# Mutating a nanobody against a Ruminococcus ERCC4 domain-containing protein

The target was an ERCC4 domain-containing protein from Ruminococcus.

Target sequence: MKTVRCTKLSNNDEKKDFMKKVTILVDTREQQNSHITEVFSNLGIMFKSQKLDFGDYSFIVDGKDFSRSCVVERKADINEVYGNVTSDRERIEKELDTISRNAQQCTFMLEKCSGWEHLKGFELSEMQAGKQGRKVCNIGATVYSTLQAWRCGNRYSFSVEFVPETNRSALKILEVFFWYYHNYKKQTAPRR

Starting nanobody, numbered sequentially like the target: QVQLVESGGGLVQAGGSLRLSCAASRSLSDYDFVGWYRQAPGKQRELVADIITKGLTTYADSVKGRFTIARDNAKNTAYLQMNSLKPEDTAVYYCNAGRVLFDGENLWGQGTQVTVSS

Here is the predicted structure of the unmutated complex.
């Protein structure tokens, strides 16, 4: 009868240790991300610019570079994803295919979105839509359906994480990398 | 269990000011993020202001220049100074606090009502 206590002092210590040891890799082509790098700086998290073969973010711990194993792909808002699934579709599908064949984990981080219901209901703002003069916009439904078609049923391998407040994007990145590394250590450690 | 308790809400005339307080039952310095959210009837909860780790602040566009967030770790309290209040600021205001990588320690208060009369 092992009930109950998840009193893992080692987990808290493990999180602090990770934050001291990690260097976040920021792809050289990543732009308009000061809200992310300012938080890393404020937390004392090391980061550096490095060309990544895919993805926008990855990490190094203890000299091991995870940039071909675990990546985060950042999307600044739903409207960017709409462009990806419409006008840029062929390019993005090629990238997703590359990621799926190489990385063990790809996380699609969607900023300024609170979840699947917000995404499905998304339309252009009145300011953005005013030039068209009509409701064209099944934008959210198109993005939703395309993301589900891509990630469900083994077509491409990625997960989706939502970050409604972009000042929390750096934390989502750290969370993804911490838990990936946590499990990596378990899979490669000698058993007792 | 850690608790956040908001206070300082009330009824105020447009153009007036209020200061909201958020008192934490444990040391607020242990939290990397402290923020204020608001929810008007029929609307989604939205970020108003956030103070992240060593003083990095973020404000919603609708409140920039009118609202100021601060934290006083010695008093275990965060503050939202609200100036030049407008009827559109009428909402329930919630305090929020959290820590990097410590799931389940993202805390919400019960909220305090702010009503701005025209």
């Amino acid at each position: 009868m092992k009930t109950v206590r998840c009193t893992k002092l080692s987990n808290n210590d493990e999180k602090k240790d990770f934050m001291k040891k990690v260097t976040i890799l920021v792809d050289t082509r990543e732009q308009q991300n000061s809200h992310i790098t300012e938080v890393f700086s404020n937390l004392g998290i090391m980061f550096k610019s490095q060309k990544l073969d895919f993805g926008d973010y990855s990490f190094i711990v203890d000299g091991k570079d995870f940039s071909r194993s675990c990546v985060v792909e950042r999307k600044a808002d739903i409207n960017e994803v709409y462009g990806n699934v419409t006008s840029d579709r062929e390019r993005i599908e090629k990238e997703l295919d590359t990621i799926s064949r190489n990385a063990q984990q790809c996380t699609f981080m969607l900023e300024k979105c609170s979840g699947w219901e917000h995404l499905k209901g998304f339309e252009l703002s009145e300011m953005q839509a005013g030039k068209q003069g009509r409701k064209v916009c099944n934008i959210g439904a198109t993005v939703y359906s395309t993301l589900q078609a891509w990630r469900c049923g083994n077509r491409y391998s990625f997960s989706v994480e939502f970050v409604p407040e972009t000042n929390r994007s750096a934390l989502k990145i750290l969370e993804v990398f911490f838990w990936y590394y946590h499990n990596y250590k378990k899979q490669t450690a000698p058993r007792r | 269990q850690v608790q956040l308790v908001e206070s300082g809400g009330g009824l105020v005339q447009a153009g007036g000011s209020l200061r909201l307080s958020c008192a934490a039952s444990r040391s607020l310095s242990d939290y990397d993020f402290v923020g204020w959210y608001r929810q008007a009837p029929g609307k989604q909860r939205e970020l108003v202001a956030d103070i992240i780790t060593k003083g990095l602040t973020t404000y919603a566009d609708s409140v920039k220049g009118r609202f100021t967030i601060a934290r006083d770790n010695a008093k275990n309290t965060a503050y939202l100074q609200m100036n030049s209040l407008k009827p559109e600021d009428t909402a329930v205001y919630y305090c929020n606090a959290g820590r990097v990588l410590f799931d389940g320690e993202n805390l919400w208060g019960q909220g305090t009502q702010v009503t701005v009369s025209s």

All structures and binding effects here were computed, and none was measured experimentally.

## Trial 1: I52->L, T53->S and D103->G

The variant with I52->L and T53->S in CDR2 and D103->G in CDR3 had predicted binding on par with the starting design, which remained the working design. Glycine removed a negative charge near the target's E175, and leucine reached target N42 as well as V39. However, serine lost threonine's hydrogen bond to N42, and the binder shifted, breaking its L101 backbone bond to target K15. Gains and losses may have cancelled.

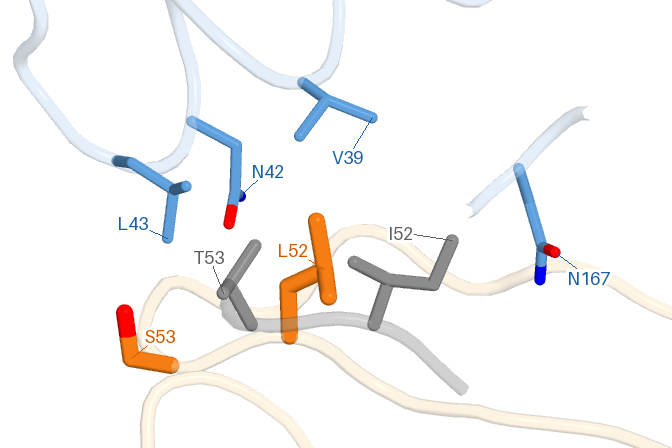
I52->L and T53->S near target V39, N42, L43 and N167, with old side chains gray, new ones orange and target residues blue. Here and below, any dashes link polar atoms that lie close in one sampled model; the description keeps to bonds found in a majority of the models.

## Trial 2: T58->Y

The CDR2 mutation T58->Y was predicted to enhance affinity and gave the new working design. Threonine had only grazed the target's N167, whereas tyrosine lay against it and hydrogen-bonded to target E165. The binder's framework Y37 also gained a hydrogen bond to target R168. The longer, aromatic side chain probably bridged a gap that threonine could not.

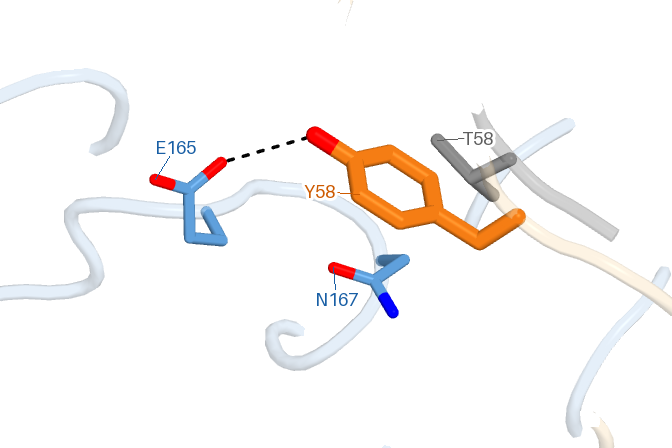
T58->Y beside target E165 and N167.

## Trial 3: F33->L, T53->N and L101->F

According to the model, combining F33->L in CDR1, T53->N in CDR2 and L101->F in CDR3 likely diminished binding greatly, so the variant was dropped. F101 kept leucine's contacts and N53 bonded to the backbone of target N42, but L33 lost the ring's packing against target L171. As the binder shifted, its D103 gained a salt bridge to target K15, while its K54 lost a backbone bond to N42 and its V100 left target M19. No single mutation could be blamed.

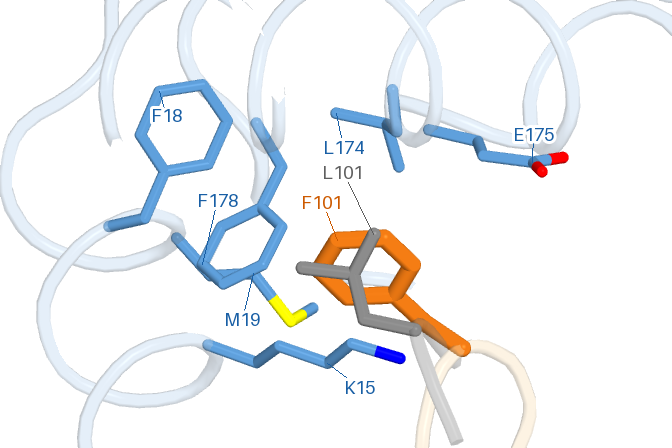
L101->F among target K15, F18, M19, L174, E175 and F178.

## Trial 4: D50->E, F102->H and L107->Y

With D50->E in CDR2 and F102->H and L107->Y in CDR3, the binder was predicted to hold the target less firmly, and the mutations were discarded. Glutamate preserved aspartate's hydrogen bond to target N167 and salt bridge to R168, and position 107 made no lasting contact either way. Histidine traded phenylalanine's packing against target N12 and K15 for a hydrogen bond to N12, possibly a poor exchange, though it was not tested alone.

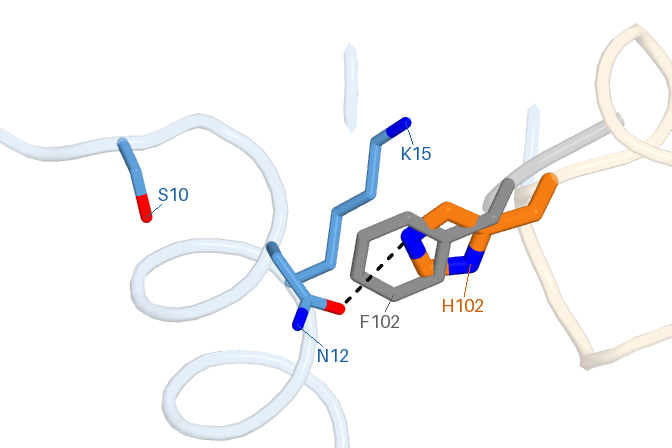
F102->H near target S10, N12 and K15.

## Trial 5: Y31->N and V100->L

Computed binding went down with Y31->N in CDR1 and V100->L in CDR3, leaving the working design unchanged. Neither residue at position 31 engaged the target steadily. Valine had nestled against target M19, L43 and L171, but leucine only brushed the last two, and the binder moved. The larger side chain may have fitted this hydrophobic patch poorly.

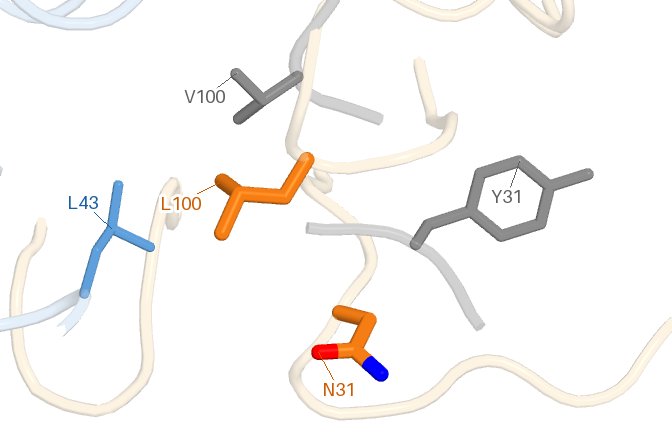
V100->L and Y31->N, with target L43 drawn and the old binder laid onto the new pose.

## Trial 6: D50->N

In the model, D50->N appeared to leave the binder worse at binding the target, and aspartate was retained. Asparagine is nearly the same size but uncharged, and it lost both the salt bridge to target R168 and the hydrogen bond to N167. This lone CDR2 change suggested that the negative charge mattered.

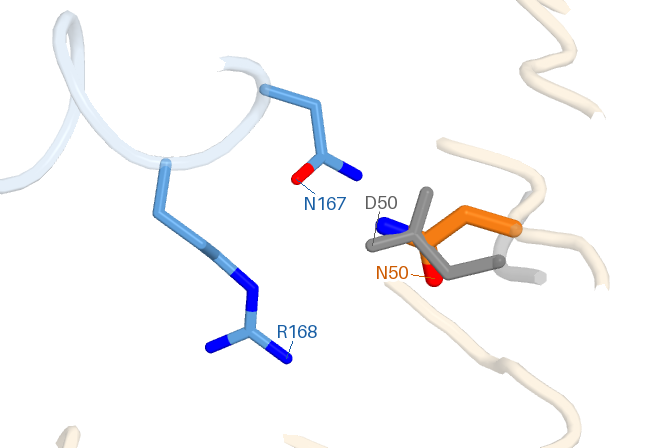
D50->N beside target N167 and R168.

## Trial 7: T53->L

The T53->L variant was predicted to bind about as well as the working design and was not adopted. In this background, threonine and leucine alike only skimmed target N42, so this CDR2 side chain seemed to contribute little. New contacts elsewhere, from binder Q1 to target T7 and binder E105 to target L9 and S10, brought no evident benefit.

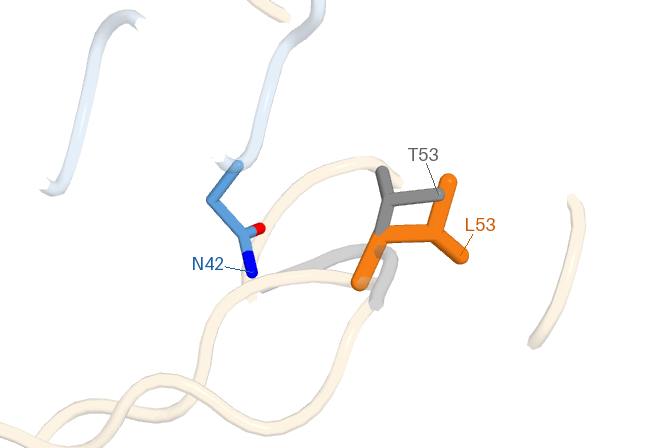
T53->L beside target N42.

## Trial 8: Y58->T and R99->N

Y58->T in CDR2 with R99->N in CDR3 was predicted to lower affinity sharply and was rejected. Threonine still touched target N167 but lost the hydrogen bond to E165, undoing the mutation of trial 2. Asparagine gave up only arginine's faint contact with target L9, so the contacts did not show how much it added to the decline.

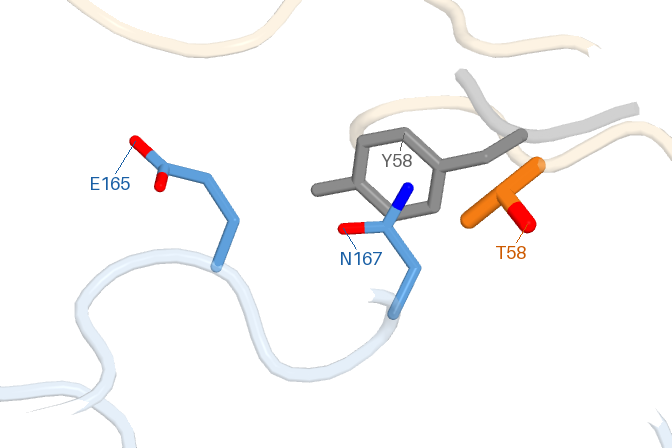
Y58->T near target E165 and N167.

## Trial 9: R26->G

The model indicated that R26->G likely had no appreciable effect on binding, and the working design kept its arginine. Neither residue at this CDR1 position made a persistent target contact, which fitted the outcome.

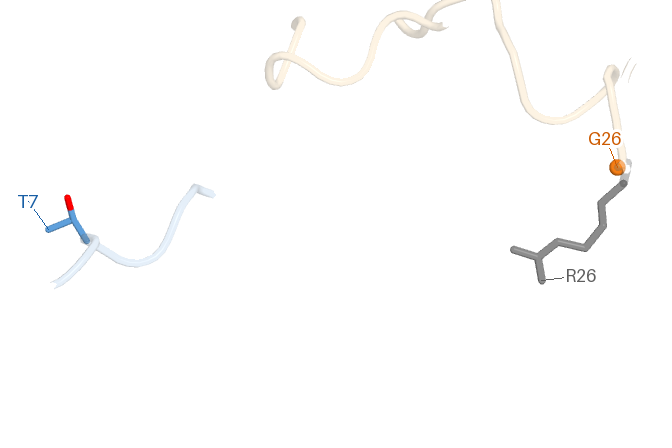
R26->G, with target T7 drawn.

## Trial 10: Y31->F and I52->L

With Y31->F in CDR1 and I52->L in CDR2, the binder held the target more firmly in the prediction and became the working design. Lacking tyrosine's hydroxyl, F31 settled against the hydrophobic target L9, as did binder V2 and R26. L52 extended its packing from target V39 to N42 and L43. These gains apparently outweighed the loss of binder Y37's bond to target R168, although neither mutation was tested alone.

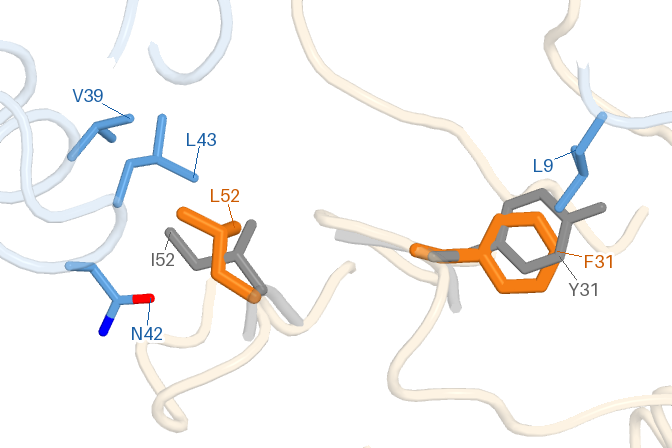
I52->L and Y31->F with target L9, V39, N42 and L43.

## Trial 11: D50->N, K54->S and R99->T

Predicted binding fell steeply with D50->N and K54->S in CDR2 and R99->T in CDR3, and none was kept. The model could not place this variant reliably, so its contacts were unknown. Previously, D50 had bonded to target N167 and R168, K54 had engaged N42, and R99 had reached L9 and the S10 backbone. Given trial 6, losing the charge at position 50 probably contributed.

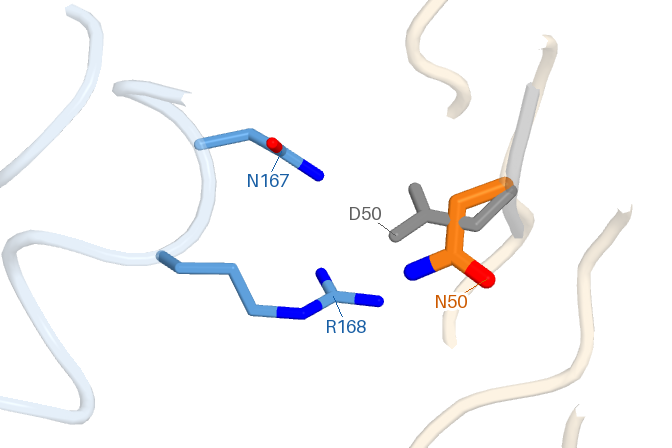
D50->N near target N167 and R168, with the variant laid onto the earlier design's pose.

## Trial 12: F33->L, L52->H and L101->I

Together, F33->L, L52->H and L101->I, one in each CDR, appeared to leave the modelled binder far worse at binding and were discarded. Again no dependable pose emerged. F33 had rested against target R168 and L171, L52 against V39, N42 and L43, and L101 against a patch including M19, L174 and F178. Polar histidine or beta-branched isoleucine may have suited these largely hydrophobic sites poorly, but the cause was unresolved.

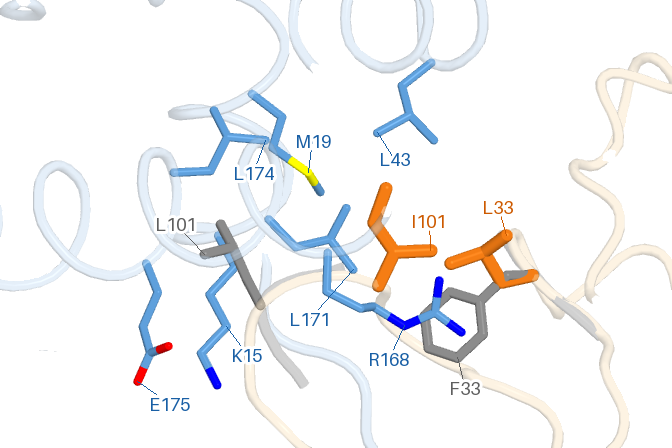
L101->I and F33->L with target K15, M19, L43, R168, L171, L174 and E175, the variant laid onto the earlier design's pose.

## Trial 13: F33->L, T53->N and L101->F

The variant with F33->L, T53->N and L101->F had stronger predicted binding than the working design and replaced it. In a shifted pose, F101 kept leucine's contacts and added target L171, which position 33 had released while staying against R168. N53 made no steady contact. Binder F102 gained target K16 and M19, and binder Y37 recovered its bond to R168, although the binder's N-terminus lost contacts.

The same mutations had fared badly in trial 3. The backgrounds differed only by F31 and L52, so one or both apparently changed how the trio was accommodated.

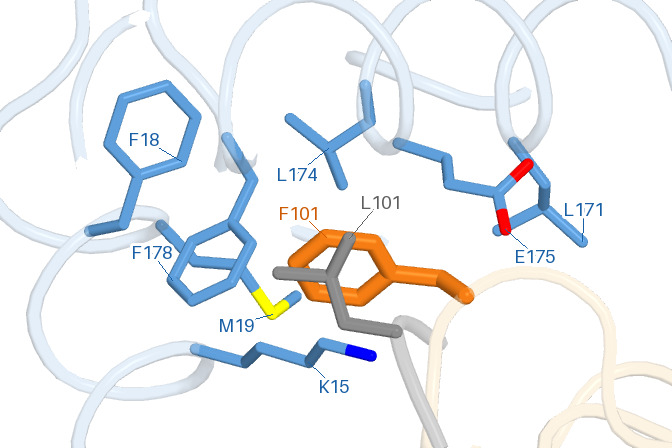
L101->F among target K15, F18, M19, L171, L174, E175 and F178.

## Trial 14: K54->H and Y58->H

The CDR2 pair K54->H and Y58->H was predicted to reduce affinity greatly and was not carried forward. H58 still met target N167, but H54 kept only target L43, losing lysine's packing and backbone bond with N42. The binder shifted, and despite new contacts elsewhere, its F101 and F102 loosened their grip on target K15. The disruption thus seemed to spread from CDR2 to CDR3.

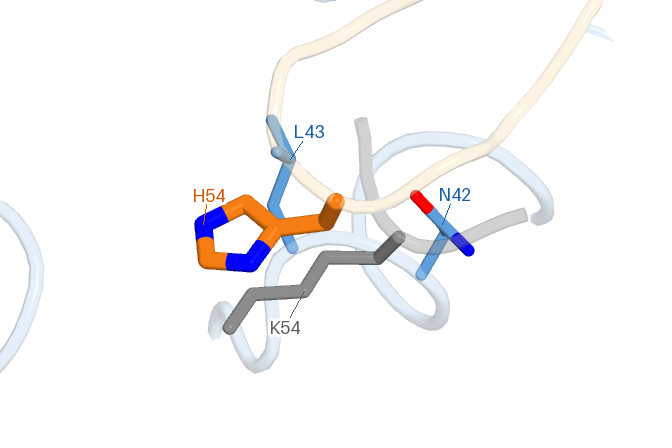
K54->H beside target N42 and L43.

## Trial 15: F101->Y

By the model's estimate, F101->Y likely weakened binding severely, so phenylalanine stayed. Tyrosine touched only target K16 and M19, losing the backbone bond to K15 and the packing against L171, L174, E175 and F178. Burying a hydroxyl without a partner is costly, which may explain why the ring left a site that had accepted leucine and phenylalanine.

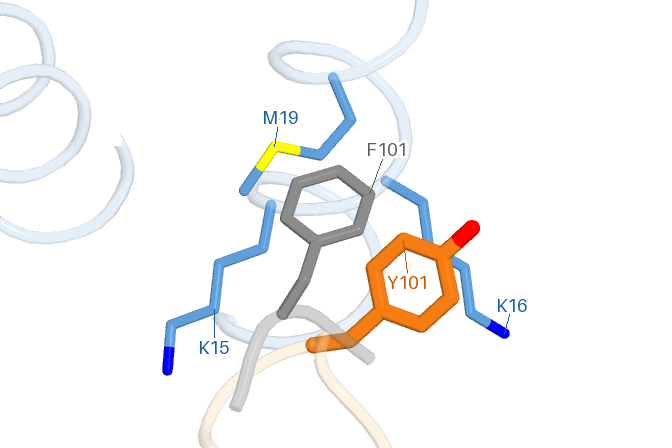
F101->Y near target K15, K16 and M19, with the old binder laid onto the new pose.

## Trial 16: F102->V

With F102->V, the binder was expected to hold the target far less firmly, and the mutation was rejected. Phenylalanine had spanned target N12, K15, K16 and M19, whereas valine reached only K16. Binder L33 and Y37 also lost contact with target R168. A broad nonpolar ring seemed necessary to cover this surface, including the lysines' aliphatic stems.

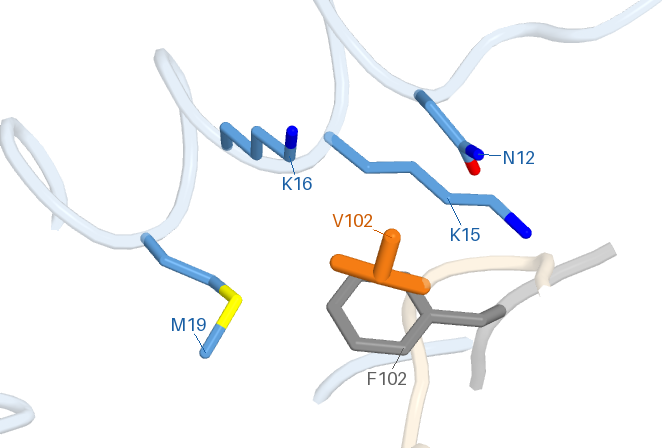
F102->V among target N12, K15, K16 and M19.

## The final design

The best design came from trial 13 and carried Y31->F, F33->L, I52->L, T53->N, T58->Y and L101->F. It was predicted to bind far better than the starting nanobody, with a confidently modelled interface.

Final sequence: QVQLVESGGGLVQAGGSLRLSCAASRSLSDFDLVGWYRQAPGKQRELVADILNKGLTYYADSVKGRFTIARDNAKNTAYLQMNSLKPEDTAVYYCNAGRVFFDGENLWGQGTQVTVSS

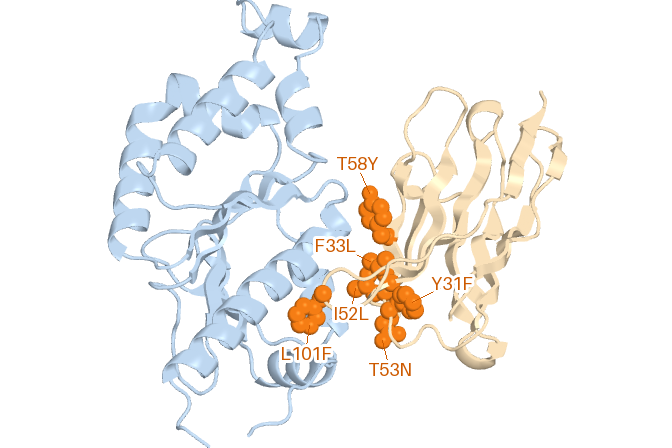
The whole final complex, with the target pale blue, the binder pale orange and side chains that differ from the start as orange spheres.

## What the predictions favored

The predictions favored nonpolar CDR3 side chains against the target's helices: F101 in the patch around M19, L171, L174 and F178, F102 across N12, K15, K16 and M19, and a compact V100 beside L171. In CDR2, they favored a negative charge at position 50 facing target R168 and N167, and tyrosine at 58 against N167. Binder L52, K54 and L56 covered the target helix bearing V39, N42 and L43, while position 53 appeared tolerant.

The clearest changes to avoid were neutralizing D50, adding a hydroxyl to F101 and shrinking F102 to valine. Leucine at 100 and histidine at 52, 54, 58 or 102 were also suspect, though tested only in combinations. Context mattered too, since the same set of mutations lowered predicted binding in one background and raised it in another.